# Minibinder substitutions at a strand and loop of an rRNA methyltransferase

The target was an rRNA adenine N(6)-methyltransferase from a bilaterian animal, possibly a single domain of the protein. The site comprised a β-strand and neighbouring loops, approached by a 65-residue minibinder. All structures and binding effects described here came from computation, not experiment.

Target sequence: MLVWQICLIRSLLLLSSSCCCTDLFFRCAVLMFQREFALRLVAKPGDKLYCRLSINTQLLARVDHLMKVGKNNFRPPPKVESSVVRIEPKNPPPPINFQEWDGLVRITFVRKNKTLSAAFKSSAVQQLLEKNYRIHCSVHNIIIPEDFSIADKIQQILTSTGFSDKRARSMDIDDFIRLLHGFNAEGIHFS

Starting binder: EDIEVEIDGNILTIEAEGMTFIFLLSDFGFNPEIENLDVKVEFEHDPKSGAINLTMFFYDKDDHQ

A model of the two together, with the target as the first chain:
């Protein structure tokens, strides 16, 4: 992810927290950027350009493609085709822990065309989730069986939520919210 | 460096690094006859790629906090 993209998400998060100085309370932002980036911001499930930036931005804000930049808008003319997008922070902000959300979204969008069951078979992913699960169990005094398998627990959650055969490319915000809640209800945490 | 920004009725004019950007506030979904807006602008130019990034943060000017 480009540093600029990280700054955009961070700015939206600061507005959602309501803990900031008055200078961070804008009504909306209007961005002029190269056209491909603008199209990524507004991309929907199924679009070729749909990506982690798309769903993260759209979780936190309403995004609208307003216009292509024309000769009457720019002197001298741009070297690269540009578009204008409006970004309006959601108010109230979504009741979602963004660190948990982005942890899930990151895993699934590494290869957005693979099934979720395939995405969660990564050894690195399973090690992270088991570590977090063992901490969760310790905090809540839950005894972990000797025959425990993080892989089996993950697959059970994917199956019970109905997302095992789904792909990130086709999943919308509501799908990811339901999936995140399914994991968190079983003590599985992404942050 | 220096970014000059002016709103005159429906017209937003931004000047930065010898470039001029002209927009209609109505194209951004504002009604310039009833809305009293303030704007802060961030500008980024990558001379290698030719990319220009313009970010315009809009605030309600009559909002007394």
């Amino acid at each position: 992810m480009l540093v600029w993209q990280i700054c955009l998400i961070r700015s939206l998060l600061l507005l959602s927290s309501s803990c900031c100085c008055t200078d961070l309370f804008f009504r909306c932002a209007v961005l002029m950027f190269q056209r491909e980036f603008a199209l990524r911001l507004v991309a929907k499930p199924g679009d070729k350009l749909y990506c982690r930036l798309s769903i993260n931005t759209q979780l936190l804000a309403r995004v609208d493609h307003l216009m292509k930049v024309g000769k009457n808008n720019f002197r001298p003319p741009p070297k690269v085709e540009s578009s204008v997008v409006r970004i309006e922070p959601k108010n109230p902000p979504p009741p979602i822990n963004f660190q948990e959300w982005d942890g899930l979204v990151r895993i699934t969008f590494v290869r957005k065309n693979k099934t979720l069951s395939a995405a969660f078979k990564s050894s690195a992913v399973q090690q992270l989730l088991e570590k977090n699960y063992r901490i969760h169990c310790s905090v809540h005094n839950i005894i972990i069986p000797e025959d425990f398998s993080i892989a089996d627990k993950i697959q059970q959650i994917l199956t019970s939520t109905g997302f095992s055969d789904k792909r990130a490319r086709s999943m919308d915000i509501d799908d990811f919210i339901r999936l995140l809640h399914g994991f968190n209800a079983e003590g599985i945490h992404f942050s | 460096e220096d970014i000059e920004v002016e709103i005159d009725g429906n017209i937003l004019t931004i000047e930065a690094e010898g470039m001029t950007f002209i927009f209609l506030l109505s194209d951004f979904g504002f009604n310039p006859e009833i809305e009293n807006l303030d704007v802060k602008v961030e500008f980024e130019h990558d001379p290698k790629s030719g990319a220009i990034n313009l970010t315009m943060f809009f605030y309600d000017k009559d909002d007394h906090q």

In the starting model, binder strand 5 paired through Leu54, Met56 and Phe58 with the target strand running from Arg27 to Met32. Binder strand 3 made backbone hydrogen bonds from Thr20 and Ile22 to target Arg75 and Asn73. Each design was built from, and compared with, the best one so far, termed the incumbent. Substitutions always refer to the binder.

## The paired strands and their connecting surface

Design 1 combined F23L, S49N and F58L, and the modelled interface deteriorated sharply. Binder Phe23 had rested against target Asn73, Phe58 had covered target Cys28 and Val30, and loop residue Ser49 had only grazed target Val80. No reliable pose emerged. Replacing both rings with leucine may have removed too much packing surface, although no single substitution could be blamed.

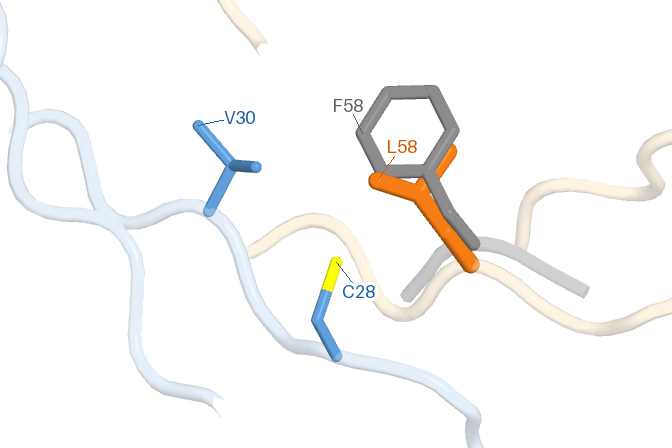
F58L beside target Cys28 and Val30, with the old side chain in gray, the new one in orange and target residues in blue. These views use one predicted model apiece and draw its polar contacts as dashes; the text follows the consensus of the predictions, so the two can differ.

With G50I and F57V, design 2 also showed a large deterioration of the modelled interface. On binder strand 5, Gly50 had lain at the fringe of target Lys79 and Val80, while Phe57 had packed against target Phe26 and Ala29. The variant could not be placed with confidence. Isoleucine may have strained a backbone suited to glycine, or valine may have been too short to replace the ring.

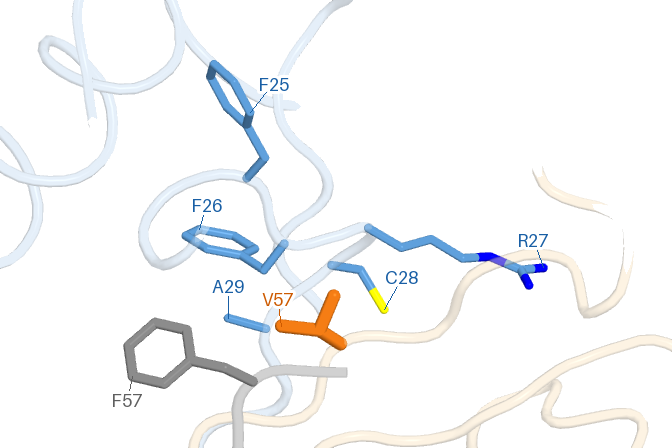
F57V laid onto the earlier design's pose, near target Phe26, Cys28 and Ala29.

Design 3 carried F21Y and D27N, and its modelled interface deteriorated. Binder Tyr21 kept the phenylalanine's contacts with target Met32 and Phe74, and loop residue Asn27 settled against target Met67, which the aspartate had only brushed. Despite added packing elsewhere, binder Ile22 lost a hydrogen bond to target Asn73, and binder Lys40 and Tyr59 lost their polar links to target Asp23. The added hydroxyl may have suited its nonpolar neighbours poorly.

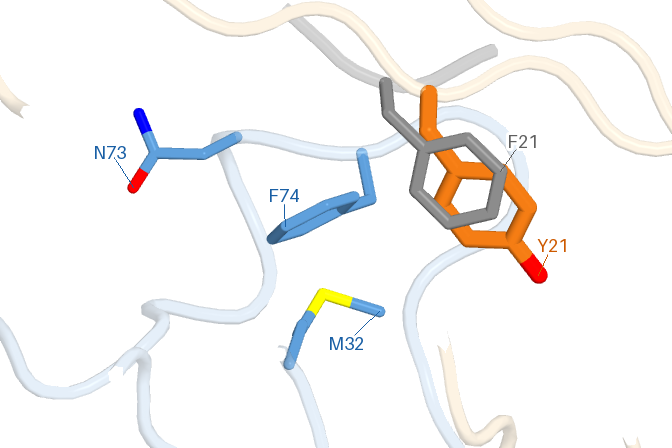
F21Y with target Met32, Asn73 and Phe74.

F28M and Y59L, in design 4, caused the modelled interface to deteriorate severely. Binder loop residue Phe28 had occupied a hydrophobic patch formed by target Val30, Leu66 and Val84. Binder Tyr59 had lain against target Phe25 and Phe26 and hydrogen-bonded to the Asp23 backbone. No dependable pose remained, plausibly because neither replacement offered a flat ring and leucine had no side-chain hydrogen-bonding group.

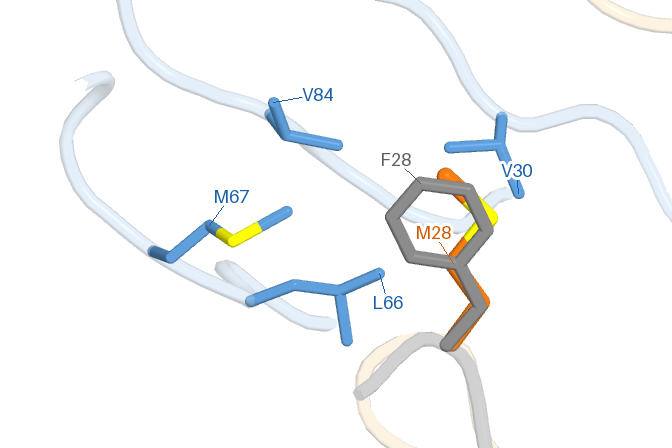
F28M among target Val30, Leu66, Met67 and Val84.

In design 5, I22L and F57H made the modelled interface deteriorate. Binder Leu22 preserved the backbone bonds to target Asn73, and His57 still met target Phe26 and Ala29, so the contacts did not explain the result. Histidine's smaller, more polar ring may have matched that surface less well.

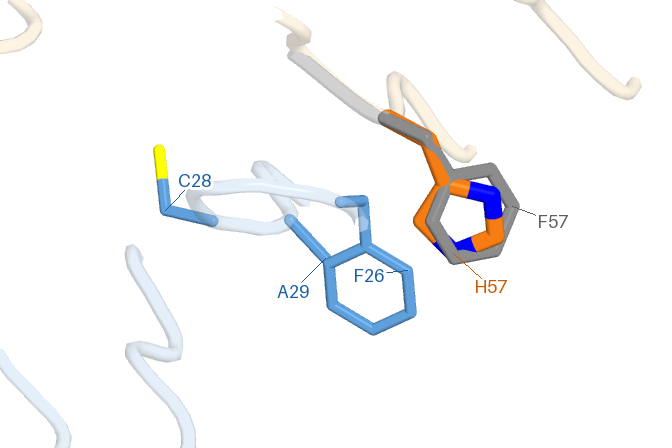
F57H next to target Phe26, Cys28 and Ala29.

Design 6 introduced F23Y, L54V and F57L, with a marked deterioration of the modelled interface. Binder Val54 and Leu57 retained their predecessors' partners, but Tyr23 left target Asn73 and only skimmed Met32. Binder Ile22 lost its backbone bonds to Asn73, and the salt bridge from binder Lys40 disappeared. New packing on target Met67 did not compensate, suggesting that the attachment of strand 3 mattered more.

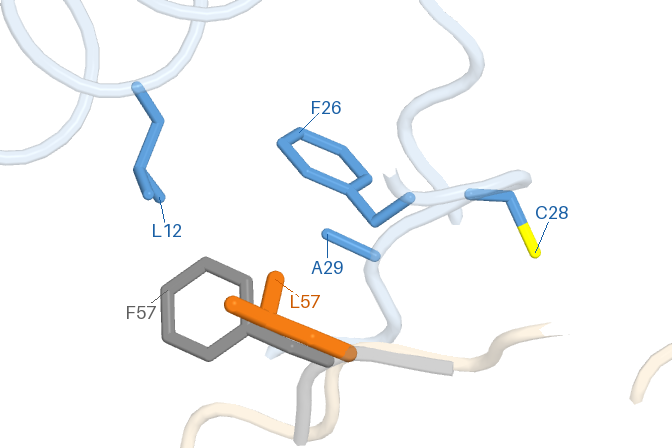
F57L with target Leu12, Phe26 and Ala29.

## The flanks of the paired strands

Design 7 contained D27Y, E35T and N53G, and the modelled interface deteriorated greatly. Binder loop residue Glu35 had formed a salt bridge with target Arg27. Binder Asp27 had made only glancing contact with target Leu66 and Met67, as had Asn53 with target Trp4, Met32 and Phe33. The variant had no trustworthy pose. Threonine removed a complementary charge, and glycine, a poor strand former, may have loosened strand 5.

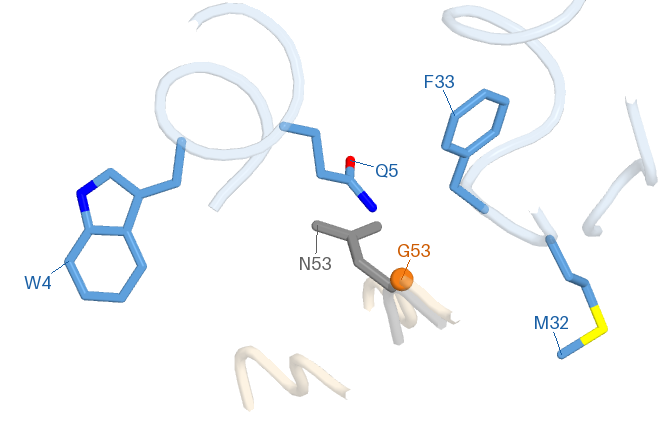
N53G near target Trp4, Met32 and Phe33.

F21G, L37D and L54M together formed design 8, whose modelled interface deteriorated. Glycine gave up binder Phe21's packing on target Met32 and Phe74, and binder Asp37, on strand 4, lost the leucine's faint contact with target Arg27. Binder Met54 kept its pairing with Met32 and reached Phe74, as did binder Phe23 and Phe43, perhaps partly filling the vacated space. The polar links to target Asp23 were lost.

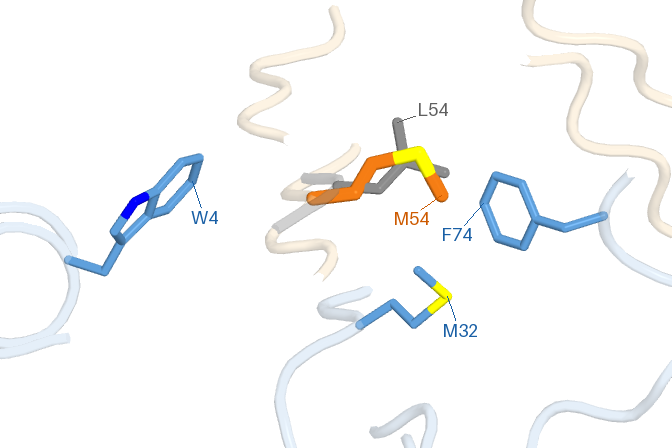
L54M with target Trp4, Met32 and Phe74.

Design 9, with M19W and N53Y, left the modelled interface essentially unchanged. Binder Trp19 maintained the methionine's packing on target Pro76 and added a hydrogen bond to its backbone. Binder Tyr53 packed against target Trp4, Phe33 and Phe37, where asparagine had made little contact. The loss of the Lys40 and Tyr59 links to target Asp23 may have offset these gains. The starting binder remained the incumbent.

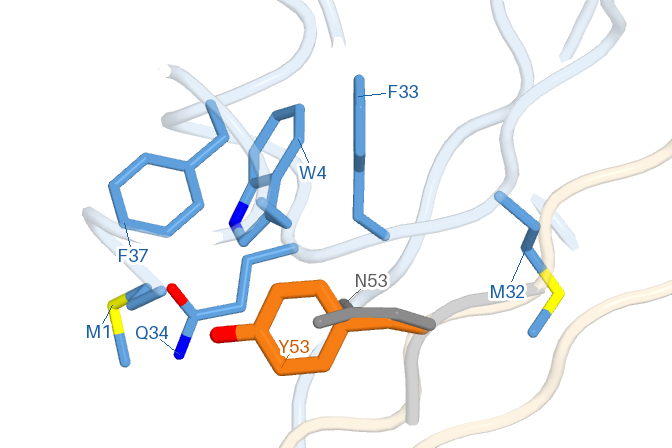
N53Y among target Trp4, Met32, Phe33 and Phe37.

Design 10 brought together F30M, L54E and M56S, and the modelled interface deteriorated steeply. Binder Phe30 had covered target Arg27 and Cys28, while Leu54 and Met56 had both paired with and packed on target Met32 and Val30, respectively. No pose could be assigned with confidence. A carboxylate and a small hydroxyl side chain were probably poor partners for this hydrophobic face, though the lost ring may also have contributed.

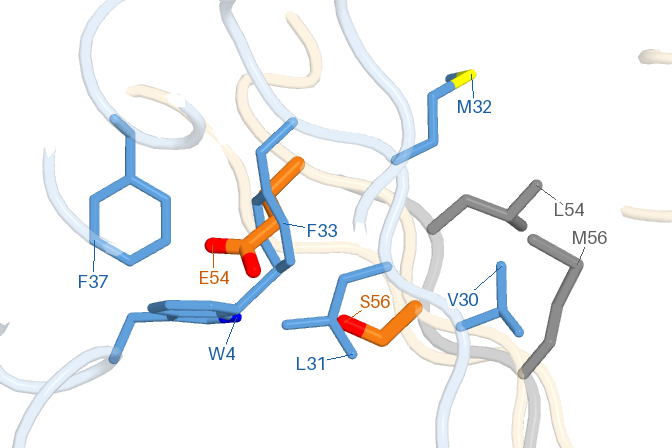
L54E and M56S laid onto the earlier design's pose, along target Val30, Leu31 and Met32.

With M19F and E35D in design 11, the modelled interface improved. Binder Phe19, on strand 3, kept the methionine's contact with target Pro76 and extended it to Phe74. The shorter Asp35 preserved the salt bridge to target Arg27. A rigid ring lying against proline and phenylalanine offered a plausible explanation, although the substitutions were not separated. Both were carried forward in the new incumbent.

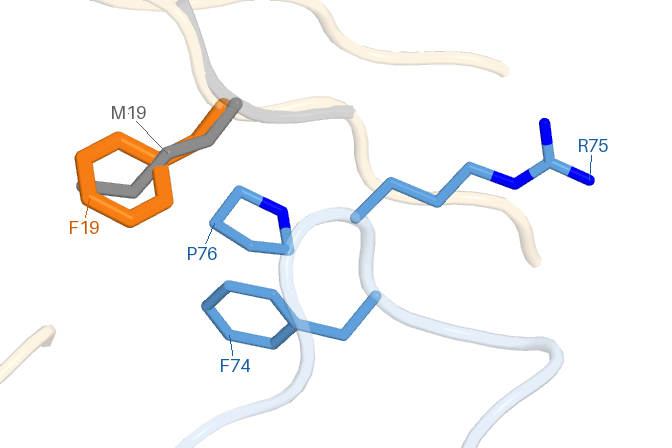
M19F beside target Phe74, Arg75 and Pro76.

## The Asn73 loop and the Phe26 patch

Design 12 added F23M and F57L, and the modelled interface deteriorated substantially. Binder Met23 made no lasting target contact, whereas phenylalanine had packed on Asn73, and neighbouring Ile22 lost a hydrogen bond to that same target residue. Binder Leu57 still met target Phe26 and Ala29 and also reached target Leu12. Design 6 had likewise lost contact at Asn73, but it shared F57L, so the effects of the two positions remained entangled.

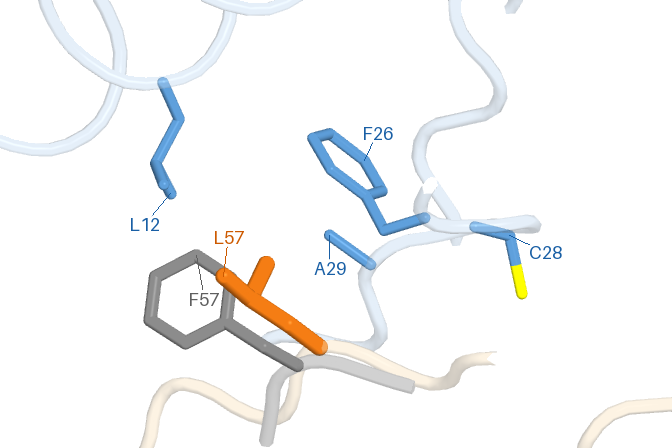
F57L against target Leu12, Phe26, Cys28 and Ala29.

A large deterioration of the modelled interface followed F21L, F30E and H64V in design 13. Binder Leu21 retained target Met32 and Phe74, Glu30 exchanged packing on target Arg27 and Cys28 for a salt bridge to Arg27, and Val64 lost the histidine's contact with target Leu24. Strand 3 appeared to slip: binder Gly18 replaced Thr20 opposite target Arg75, Ile22 lost its pairing with Asn73, and Phe19 left Pro76. The new contacts evidently did not make up for these losses.

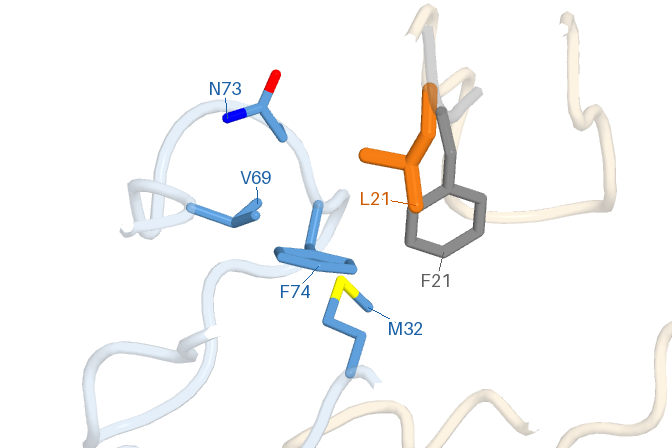
F21L near target Met32, Asn73 and Phe74, with the old binder laid onto the new pose.

Design 14 combined D27Y, E42G and F57Y, and the modelled interface deteriorated strongly. Binder Tyr57 kept the packing on target Phe26 and Ala29 and gained a hydrogen bond to target Ser11. Binder Tyr27, like the aspartate, only skirted target Leu66 and Met67. Gly42 grazed target Trp4, where glutamate had made no stable contact. These contacts did not account for the outcome, though glycine may have destabilised binder strand 4.

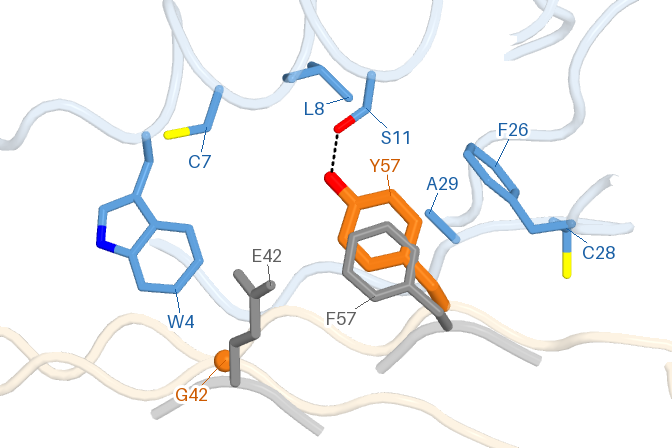
F57Y and E42G with target Trp4, Ser11, Phe26 and Ala29.

## The two faces of the target strand

F21V, F23L and L54M made up design 15, in which the modelled interface deteriorated drastically. Binder Phe21 and Leu54 had both packed on target Met32, with Phe21 also meeting Phe74 and Phe23 meeting Asn73. No credible pose was obtained. Met54 had been compatible with strand pairing in design 8, so suspicion fell more on the loss of both strand 3 rings.

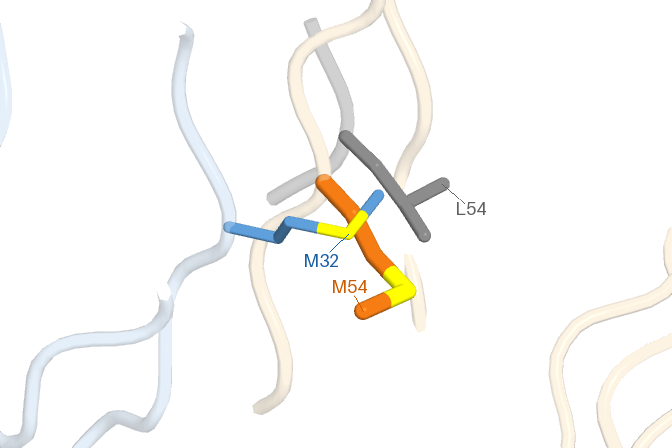
L54M next to target Met32.

Design 16 introduced L12I, L24K and T55I, and the modelled interface improved. Binder positions 12 and 24, on strands 2 and 3, made no persistent target contact before or after. Binder Ile55 kept the threonine's packing on target Leu31 and also reached Trp4. Elsewhere, binder Phe23 gained target Val84 and Glu42 gained Trp4. Isoleucine preserved a β-branched shape while replacing a hydroxyl with hydrocarbon, which probably suited this patch, although indirect effects of the other substitutions could not be excluded. This design became the incumbent.

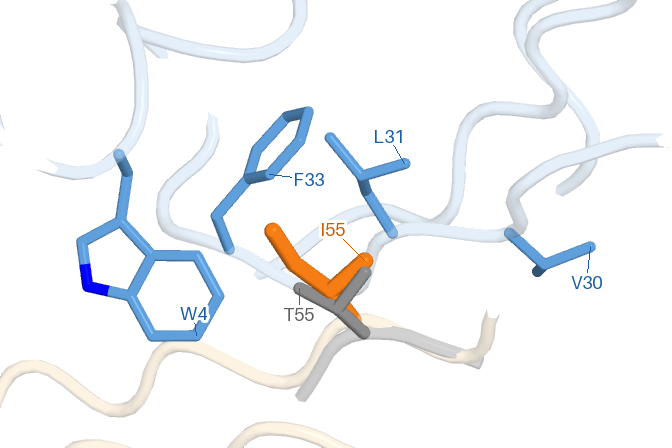
T55I with target Trp4, Val30, Leu31 and Phe33.

## The interface as a whole

Design 16 was the best overall, carrying L12I, M19F, L24K, E35D and T55I. Its modelled interface was confidently placed and greatly improved over the start. Binder Phe19 still packed on target Pro76, though no longer on Phe74, and binder Glu44 and Asn53 also engaged target Trp4.

Final binder: EDIEVEIDGNIITIEAEGFTFIFKLSDFGFNPEIDNLDVKVEFEHDPKSGAINLIMFFYDKDDHQ

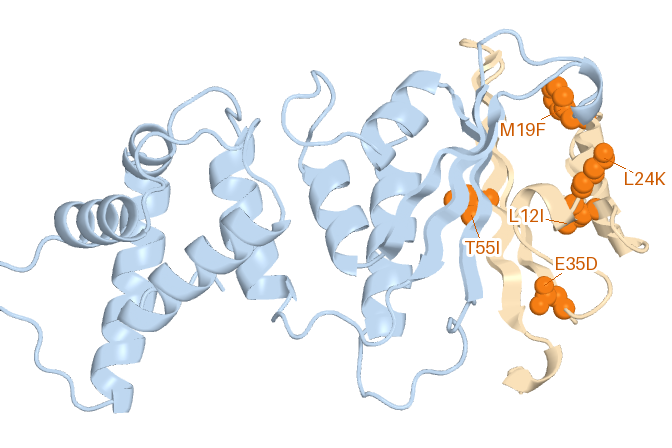
The whole final complex, with the target in pale blue, the binder in pale orange and side chains that differ from the start as orange spheres.

The predictions favoured a binder that paired its backbone with both the target's Arg27–Met32 strand and its Asn73–Arg75 segment. Around that framework they favoured hydrophobic side chains: binder Ile52, Leu54 and Met56 over target Met32 and Val30, and Ile55 against Leu31 and Trp4. Aromatic rings were preferred at binder position 19 for target Pro76, at 21 and 23 for Phe74 and Asn73, at 28, 30 and 58 for Cys28 and Val30, and at 57 and 59 for Phe26. Acidic residues at binder positions 35 and 60 complemented target Arg27, whereas the polar links to target Asp23 were absent from the best model.

The predictions disfavoured designs that replaced the phenylalanines at 21, 23 or 57, even with tyrosine, placed polar residues at 54 and 56, or introduced glycine into strands. An extra hydrogen bond or salt bridge did not by itself signal a better modelled interface. Because every design changed several residues, these preferences remained inferences from combined substitutions.